Researcher: The target is an antitoxin SocA-like Panacea domain-containing protein from Fusobacterium nucleatum, possibly just one domain of it. The site spans helices and neighbouring loops, and the binder is an antibody Fv, numbered sequentially along each chain.

Target: MIYNIFKRSVKNMEKILNVAEYIFKEYYRISGEYIDEMKLQKLLYFSQRESLAILNKPMFSENFEGWKYGPVSREVRTYFTPKDGITTNTEDIKSENKYIINNIILEYGSLAS

Starting design: VH: EVQLQQSGAELVKPGASVKLSCTASGFPLLNFLIHWVKQRPEKGLEWIGRIAVYKGNTKYDPKFQDKATITADTSSNTAYLQLSSLTSEDTAVYYCAGYTDDGNQYWGQGTTLTVSS VL: DIQMTQSPASLSASVGETVTITCRASGNVRGMLAWYQQKQGKSPQLLVYNANNLEDGVPSRFSGSGSGTQYSLKINSLQPEDFGSYYCQHYSQTPYTFGGGTKLEIK

The two are predicted to dock like this:
Amino acid sequence: MIYNIFKRSVKNMEKILNVAEYIFKEYYRISGEYIDEMKLQKLLYFSQRESLAILNKPMFSENFEGWKYGPVSREVRTYFTPKDGITTNTEDIKSENKYIINNIILEYGSLAS
Amino acid sequence: EVQLQQSGAELVKPGASVKLSCTASGFPLLNFLIHWVKQRPEKGLEWIGRIAVYKGNTKYDPKFQDKATITADTSSNTAYLQLSSLTSEDTAVYYCAGYTDDGNQYWGQGTTLTVSS
Amino acid sequence: DIQMTQSPASLSASVGETVTITCRASGNVRGMLAWYQQKQGKSPQLLVYNANNLEDGVPSRFSGSGSGTQYSLKINSLQPEDFGSYYCQHYSQTPYTFGGGTKLEIK
Repeated sequence: MIYNIFKRSVKNMEKILNVAEYIFKEYYRISGEYIDEMKLQKLLYFSQRESLAILNKPMFSENFEGWKYGPVSREVRTYFTPKDGITTNTEDIKSENKYIINNIILEYGSLAS
Repeated sequence: EVQLQQSGAELVKPGASVKLSCTASGFPLLNFLIHWVKQRPEKGLEWIGRIAVYKGNTKYDPKFQDKATITADTSSNTAYLQLSSLTSEDTAVYYCAGYTDDGNQYWGQGTTLTVSS
Repeated sequence: DIQMTQSPASLSASVGETVTITCRASGNVRGMLAWYQQKQGKSPQLLVYNANNLEDGVPSRFSGSGSGTQYSLKINSLQPEDFGSYYCQHYSQTPYTFGGGTKLEIK
């Protein structure tokens, strides 16, 4: 029972590009401002840490690299453009993860800038 | 519970101005991005503009740039739409809608404006 | 400005059928597109945002899809309460224009 529940939870992890696309669209929808890549990478990192802290599981399995100016996902860097952000025509994000992400956007997004 | 309550129906003469209100309850207006939407049956829904209340900055559809002024007063938890130089084309239902900082969207009940001689 | 062309303008269907409403944008809206339901005499209600995300409390028989300039709203297993008007809206840049609407009538 517990093993099967745990395996199902890991099987249902998000893809980092889907999370990045959700942040890009949602940041604009809430704030009216386009997110830049550095802030996107920051919010991705904090979303993963928040999932680990609150849900005791990662939101996505992809890793960050330690760069001079903070953690960076190369996959996100490859697909991000300043004009289009990340648009992958991807599946919906799970509700519990949307809640975490939206709180991270508010807390660390500097919407009042 | 979060609600946006709009002011009552208005009957005004051409050439006058009117100020419609949208009061938030259950959540601070400061946390809203407030939009105003016009609806006439023949035109459907038209986006007028929005205000980011925490910054006080606005964006408008160019069609409404000289017609509409959107403001907010955080002390009364109320957003406003002022329409000037009214004509029969301004007869419509006007909605306020907002996104809160939790990502949820809320709509007011609408205010009917009738501009008649 | 980006214009939204919504079709059909009206639609009649029976309970239990599946219907699809489409919107075409005059320029790329990058999936920043919402679908609204409006029942007669009521405010619009958000169904779908960011092209394919269901708003909380919206039944799973509703789904959104599309990218770039073409988007769709699908309603599976139509119910009597689905009667009303439906609008798409993009918000990829200002102004945030609406489609012309689709009136859904259920027999």

Modeller: Every structure and binding outcome here comes from computation, with nothing measured. Binder residues carry a VH or VL label, and all others belong to the target.

Researcher: VL N53, in CDR-L2, hydrogen-bonds to target D92. Which way would VL N53F move predicted binding?

Modeller: Downward, with no reliable pose. A bulky ring that cannot donate a hydrogen bond probably suits this polar spot poorly. The starting design remains the current lead.

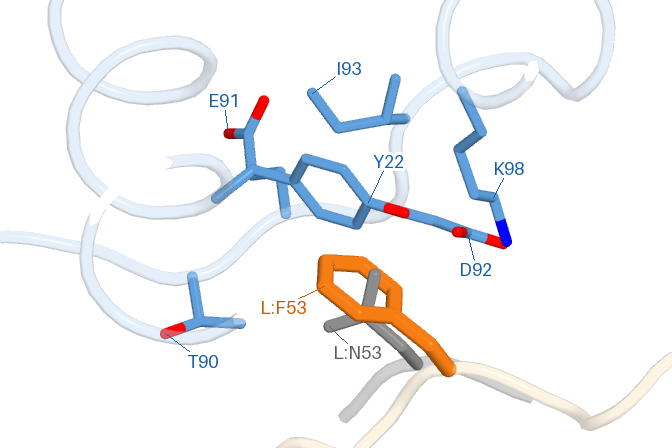
VL N53F near target Y22, D92 and K98, with the old side chain gray, the new one orange and target residues blue. Only one of the repeated predictions is pictured each time, with dashes for its possible hydrogen bonds; the text goes by what most predictions agree on, which may be fewer bonds.

Researcher: VH Y54 lies against target L111 and A112, and VL Y49 against R29. VL R30 hydrogen-bonds to Y34 and the K83 backbone, and touches D84 and T87. Could VH Y54L with VL R30V/Y49D cost some grip?

Modeller: Yes, the predicted grip loosens, and the placement becomes uncertain. Valine lacks arginine's reach and hydrogen bonding, but any of these mutations could be responsible.

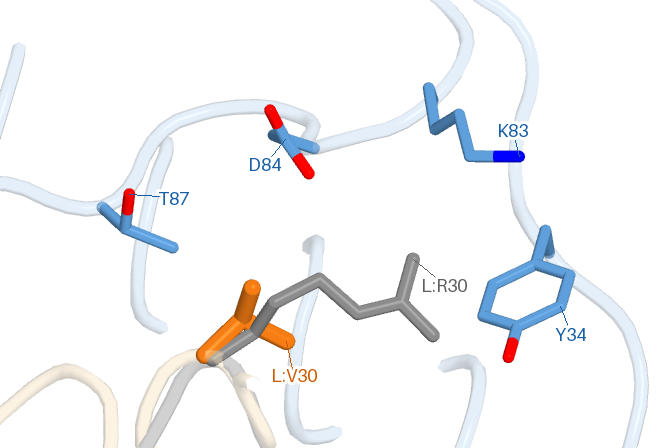
VL R30V laid onto the earlier pose, with target Y34, K83, D84 and T87.

Researcher: In CDR-L3, VL Y91 rests against target R29, and the VL S92 backbone hydrogen-bonds to Y34. How does VL R30K/Y91W/S92A compare with the current lead?

Modeller: It is predicted to bind worse, without a dependable pose. Lysine keeps the charge but not arginine's hydrogen-bonding geometry, and tryptophan needs more room. Their effects cannot be separated.

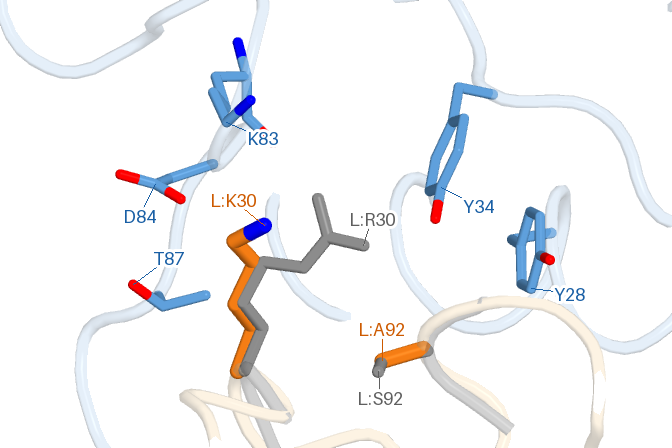
VL R30K/S92A laid onto the earlier pose, with target Y28, Y34, K83 and D84.

Researcher: VL N52 hydrogen-bonds to the target T90 backbone, and VL Y96 to Y28. Is VL N52H/Y96W worth synthesizing for tighter binding?

Modeller: No, it is expected to bind worse. No convincing complex emerges, perhaps because larger rings disturb the spacing those bonds need.

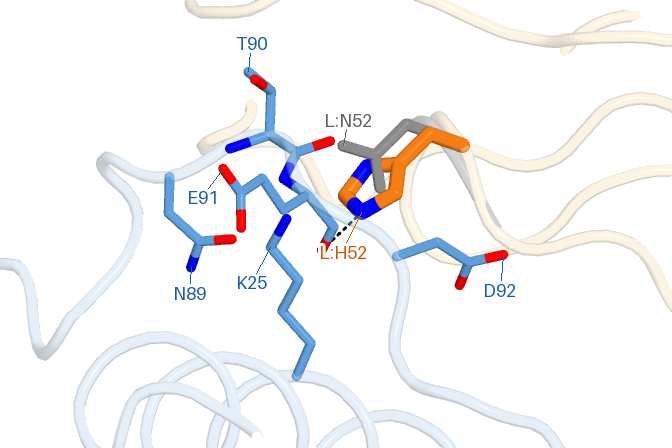
VL N52H beside target N89, T90 and D92.

Researcher: VL Y49I/N52H/Y91F changes tyrosines that meet target R29, plus the partner of T90. In what direction does it move binding?

Modeller: Downward in the prediction, leaving the pose unresolved. Losing a ring and hydroxyl groups around the arginine may hurt, though VL N52H is also a suspect.

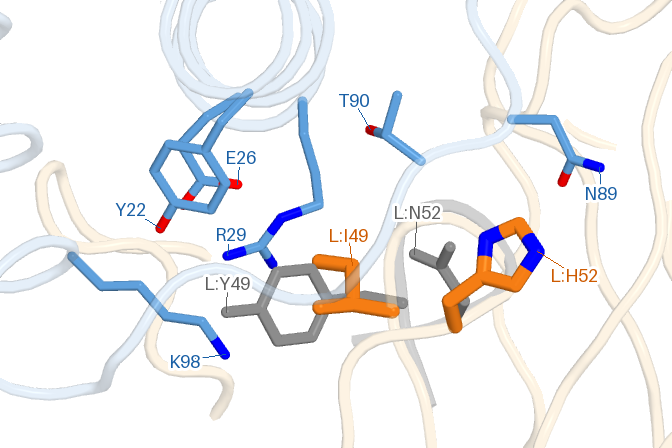
VL Y49I/N52H laid onto the earlier pose, with target Y22, R29 and T90.

Researcher: VH Y99, in CDR-H3, contacts target R29, while VL M32, in CDR-L1, nestles against F24, K25 and Y28. Could VH Y99W with VL M32E weaken the hold?

Modeller: Yes, the modelled hold weakens, and no arrangement is trustworthy. Burying a charge against aromatic rings is a plausible cost, as is the larger tryptophan.

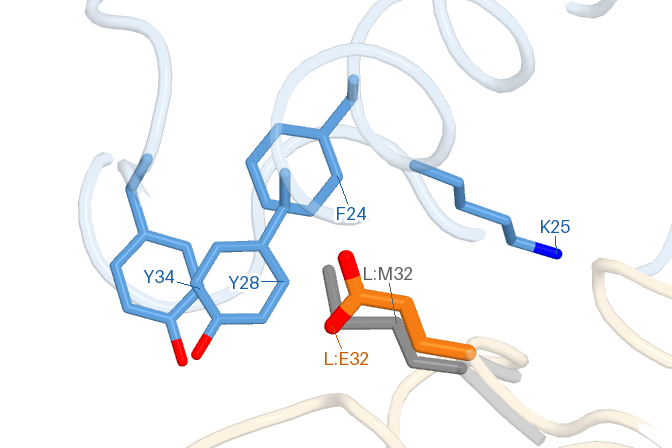
VL M32E laid onto the earlier pose, with target F24, K25 and Y28.

Researcher: VL G31, in CDR-L1, only grazes target K25. How does VL G31D measure up to the current lead?

Modeller: Its computed binding is worse, with no clear pose. Despite the nearby positive charge, the loop may need glycine's small size or flexibility.

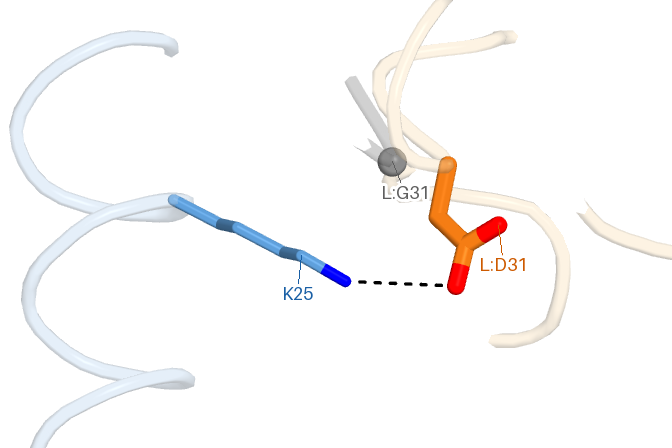
VL G31D beside target K25.

Researcher: VH G103 and VL S92 use their backbones to hydrogen-bond to target R29 and Y34 respectively, and VL Q93 brushes Y28 and Y34. Is VH G103Y with VL S92W/Q93V worth making?

Modeller: No, the prediction is weaker binding and an uncertain placement. Large rings at small positions could push those backbones away from their partners. The starting design still leads.

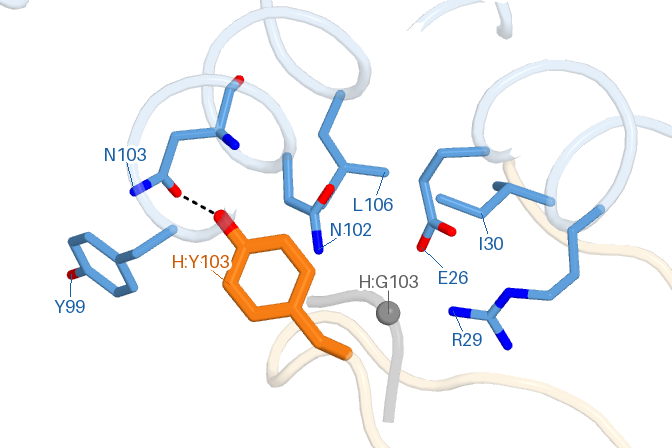
VH G103Y near target E26, R29, I30 and L106.

Researcher: VH Y54, in CDR-H2, leans on target L111 and A112. Where would VH Y54S send predicted binding?

Modeller: Upward, making this the current lead. The serine has no persistent contact, but VL M32 now reaches Y34 and VL N53 reaches K98. Removing the ring may let the whole Fv settle more comfortably.

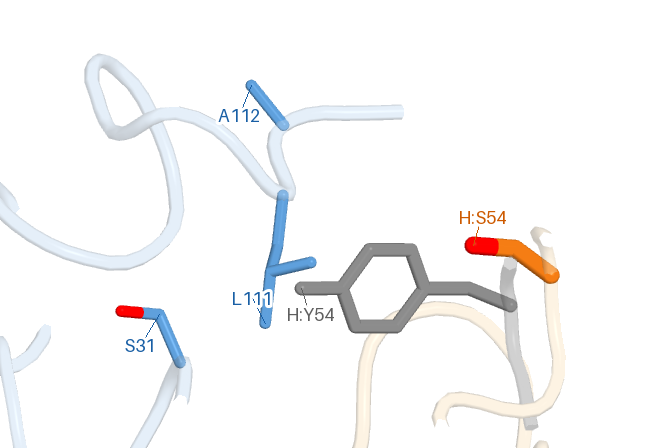
VH Y54S with target S31, L111 and A112.

Researcher: In this lead, framework residue VL Y49 lies along target R29 and hydrogen-bonds to Y22. Could VL Y49L cost grip?

Modeller: Yes, the predicted grip loosens greatly, and no credible pose remains. Leucine offers neither a hydroxyl nor an aromatic face for the arginine, which probably explains it. Aspartate and isoleucine lacked that ring too.

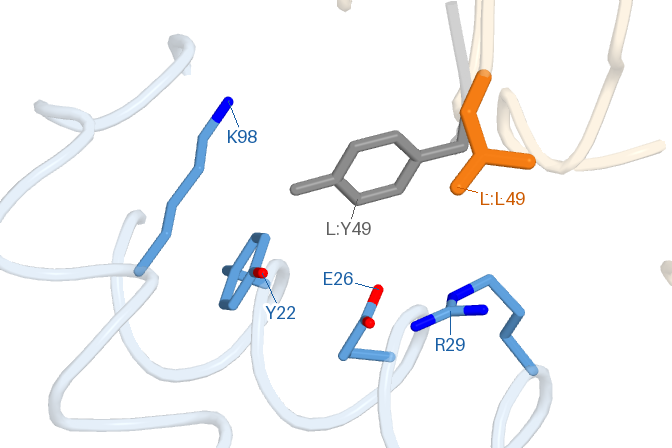
VL Y49L with target Y22, E26 and R29.

Researcher: VH Y99 now hydrogen-bonds to target R29 as well as touching it. VH D101 skims L106, and VL L54 skims D92 and K98. How does VH Y99T/D101F with VL L54D compare?

Modeller: It is predicted to bind better and becomes the current lead. VH T99 meets I30, VH F101 covers L106 and L111, and VL D54 has no lasting contact. VH R50 and VH G103 gain hydrogen bonds to the G32 backbone and to R29, respectively, while VL N53 loses its bond to D92. Replacing a charge with a ring beside leucines makes chemical sense, though no mutation is isolated.

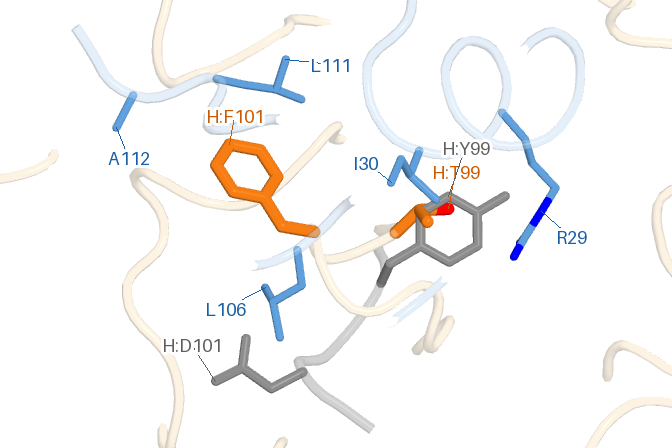
VH Y99T/D101F, the old binder laid onto the new pose, with target R29, I30, L106 and L111.

Researcher: VH T99 touches target I30, VL G31 is marginally near K25, and VL Y96 both contacts and hydrogen-bonds to Y28. Is VH T99V with VL G31E/Y96I worth synthesizing?

Modeller: No, it is expected to bind far worse. VH V99 keeps I30, and salt bridges form from VL E31 to K25 and VL R30 to E21, but VL I96 loses Y28. That loss, or replacing the glycine again, may outweigh the new charge pairs.

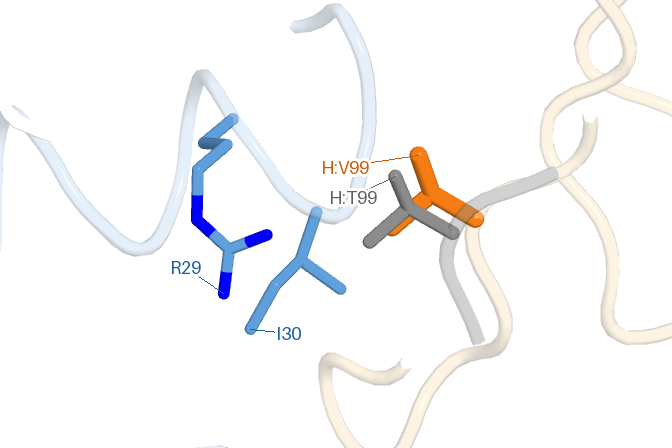
VH T99V with target R29 and I30.

Researcher: VH A52, in CDR-H2, hardly reaches target S31, and VH D102, in CDR-H3, sits against L106. Which way does VH A52L/D102N shift binding?

Modeller: Upward, by prediction, so it becomes the current lead. VH L52 contacts S31 and E33, while VH N102 keeps L106 and hydrogen-bonds through its backbone to target N102. VL R30 lets go of D84, and VL N53 loses a bond to K98. Filling a gap and removing a charge beside leucine could both help.

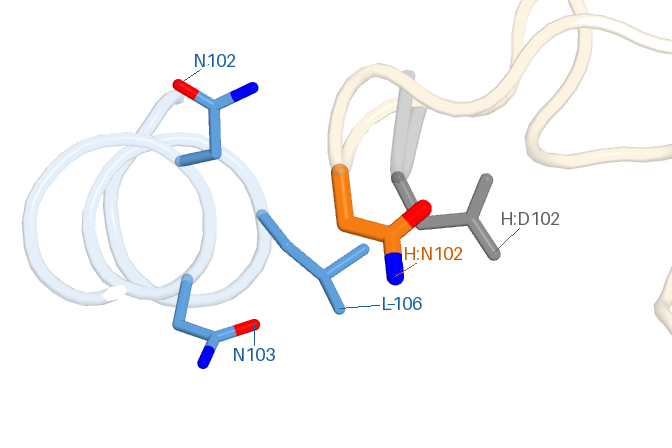
VH D102N with target N102, N103 and L106.

Researcher: VL M32 still sits against target F24, K25 and Y28. Could VL M32F loosen the grip?

Modeller: No, the modelled grip stays about the same, so the lead stands. Phenylalanine keeps those partners and adds Y34, and VL R30 forms a salt bridge with D84, but VL Y96 loses its packing against Y28. The patch seems to accept either hydrophobic side chain.

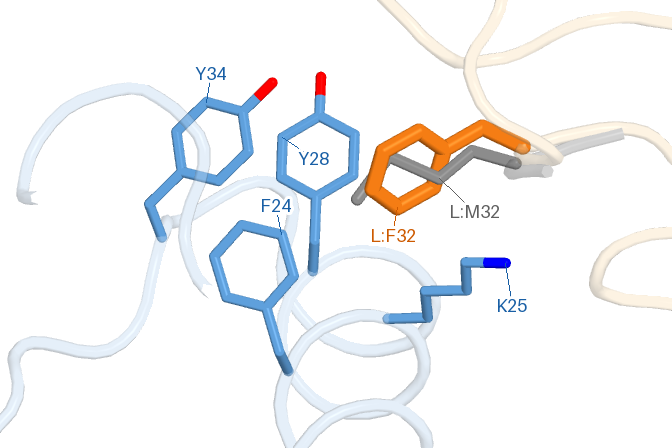
VL M32F with target F24, K25, Y28 and Y34.

Researcher: VL D54 is only loosely near target K98, as VL Q93 is near Y28 and Y34. How does VL M32F/D54L/Q93E compare with the current lead?

Modeller: Predicted binding is comparable, and the mutant is not kept. VL F32 holds the methionine's contacts, VL E93 grazes Y28, and the VL L54 backbone hydrogen-bonds to D92 and K98. This suggests that the earlier gain owed more to VH Y99T/D101F than to VL L54D.

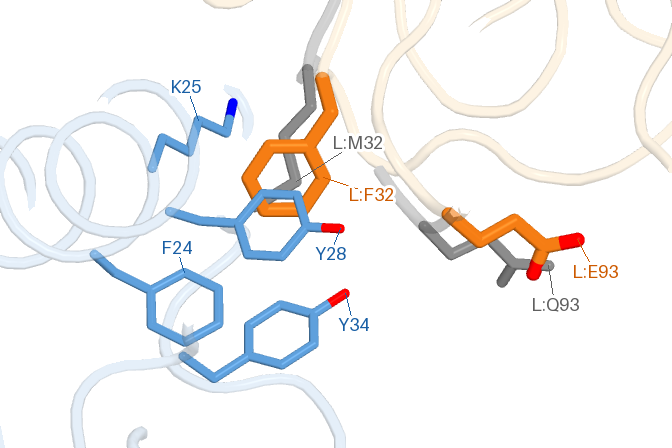
VL M32F/Q93E with target F24, K25, Y28 and Y34.

Researcher: VL Y91 rests against target R29. Is VL Y91F alone worth making?

Modeller: No, it is predicted to bind worse. The ring still meets R29, and VL R30 gains a salt bridge with D84. The hydroxyl appears to matter, but the contacts do not show why.

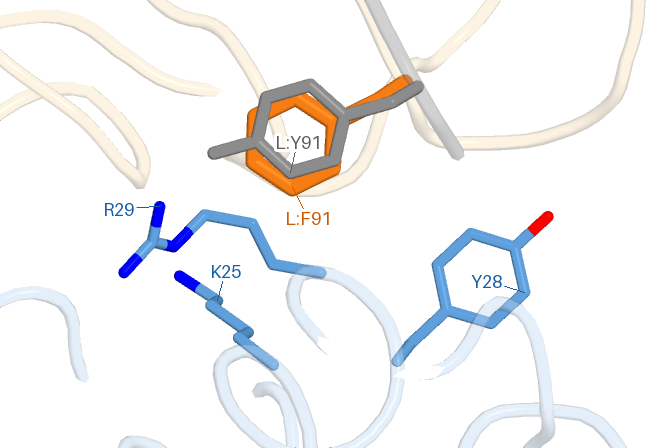
VL Y91F with target K25, Y28 and R29.

Researcher: VH L30, in CDR-H1, just brushes target S113. In what direction would VH L30T move predicted binding?

Modeller: Neither; it stays about level, and the lead is unchanged. Threonine makes no consistent contact, and there was probably little to lose.

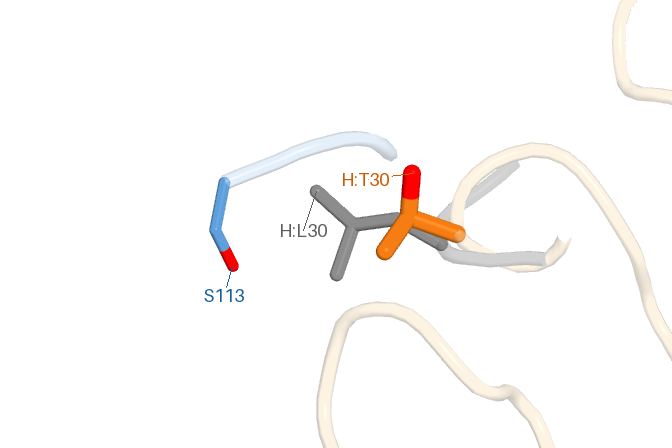
VH L30T near target S113.

Researcher: VH Q105, in CDR-H3, makes glancing contact with target R29. Could VH Q105D cost any grip?

Modeller: No, the computed grip is much as before, and the lead stays. Aspartate forms no stable contact, perhaps being too short to reach the arginine.

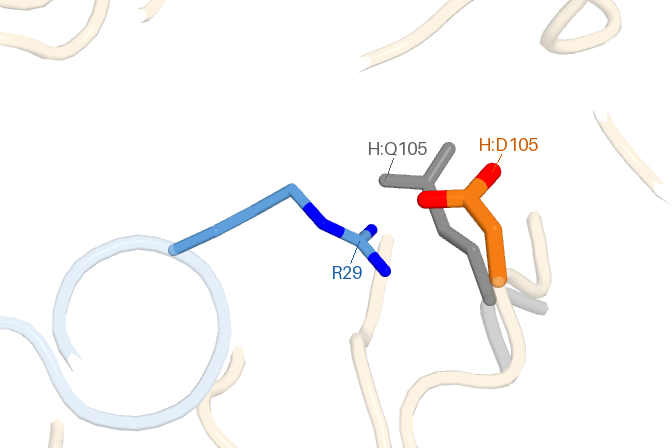
VH Q105D near target R29.

Researcher: Which design is best overall?

Modeller: The one carrying VH A52L/Y54S/Y99T/D101F/D102N and VL L54D. It is predicted to bind far better than the start, with a confidently modelled interface.

Final design: VH: EVQLQQSGAELVKPGASVKLSCTASGFPLLNFLIHWVKQRPEKGLEWIGRILVSKGNTKYDPKFQDKATITADTSSNTAYLQLSSLTSEDTAVYYCAGTTFNGNQYWGQGTTLTVSS VL: DIQMTQSPASLSASVGETVTITCRASGNVRGMLAWYQQKQGKSPQLLVYNANNDEDGVPSRFSGSGSGTQYSLKINSLQPEDFGSYYCQHYSQTPYTFGGGTKLEIK

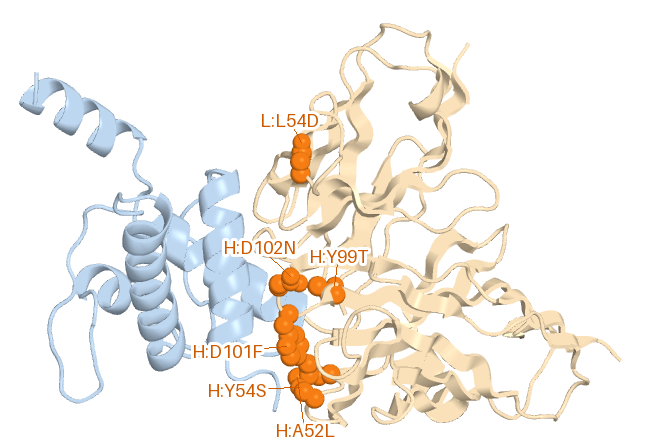
The whole final complex, with the target pale blue, the binder pale orange and side chains that differ from the start as orange spheres.

Researcher: What does this target want from a binder?

Modeller: The predictions favor tyrosines around target R29 and Y28: VL Y49 and VL Y91, each supported by a single mutation, and probably VL Y96. They favor a hydrophobic side chain at VL 32 against F24, K25 and Y28. The best design also keeps polar contacts from VL R30 to Y34, VL N50 to E26, VL N52 to T90 and VH K55 to E33.

Elsewhere on VH, they favor a small residue at 54, whose serine hydrogen-bonds to the L111 backbone in the final model. With less certain individual credit, they favor leucine at 52, threonine at 99 beside I30, and phenylalanine at 101 and neutral asparagine at 102 against the target's leucine patch. VH 30 and VH 105 look tolerant.

They argue against acidic replacements for VL G31, a phenylalanine at VL 53 and, more tentatively, large rings at VH G103 and VL S92. An added salt bridge is not enough to make a mutant's predicted binding better.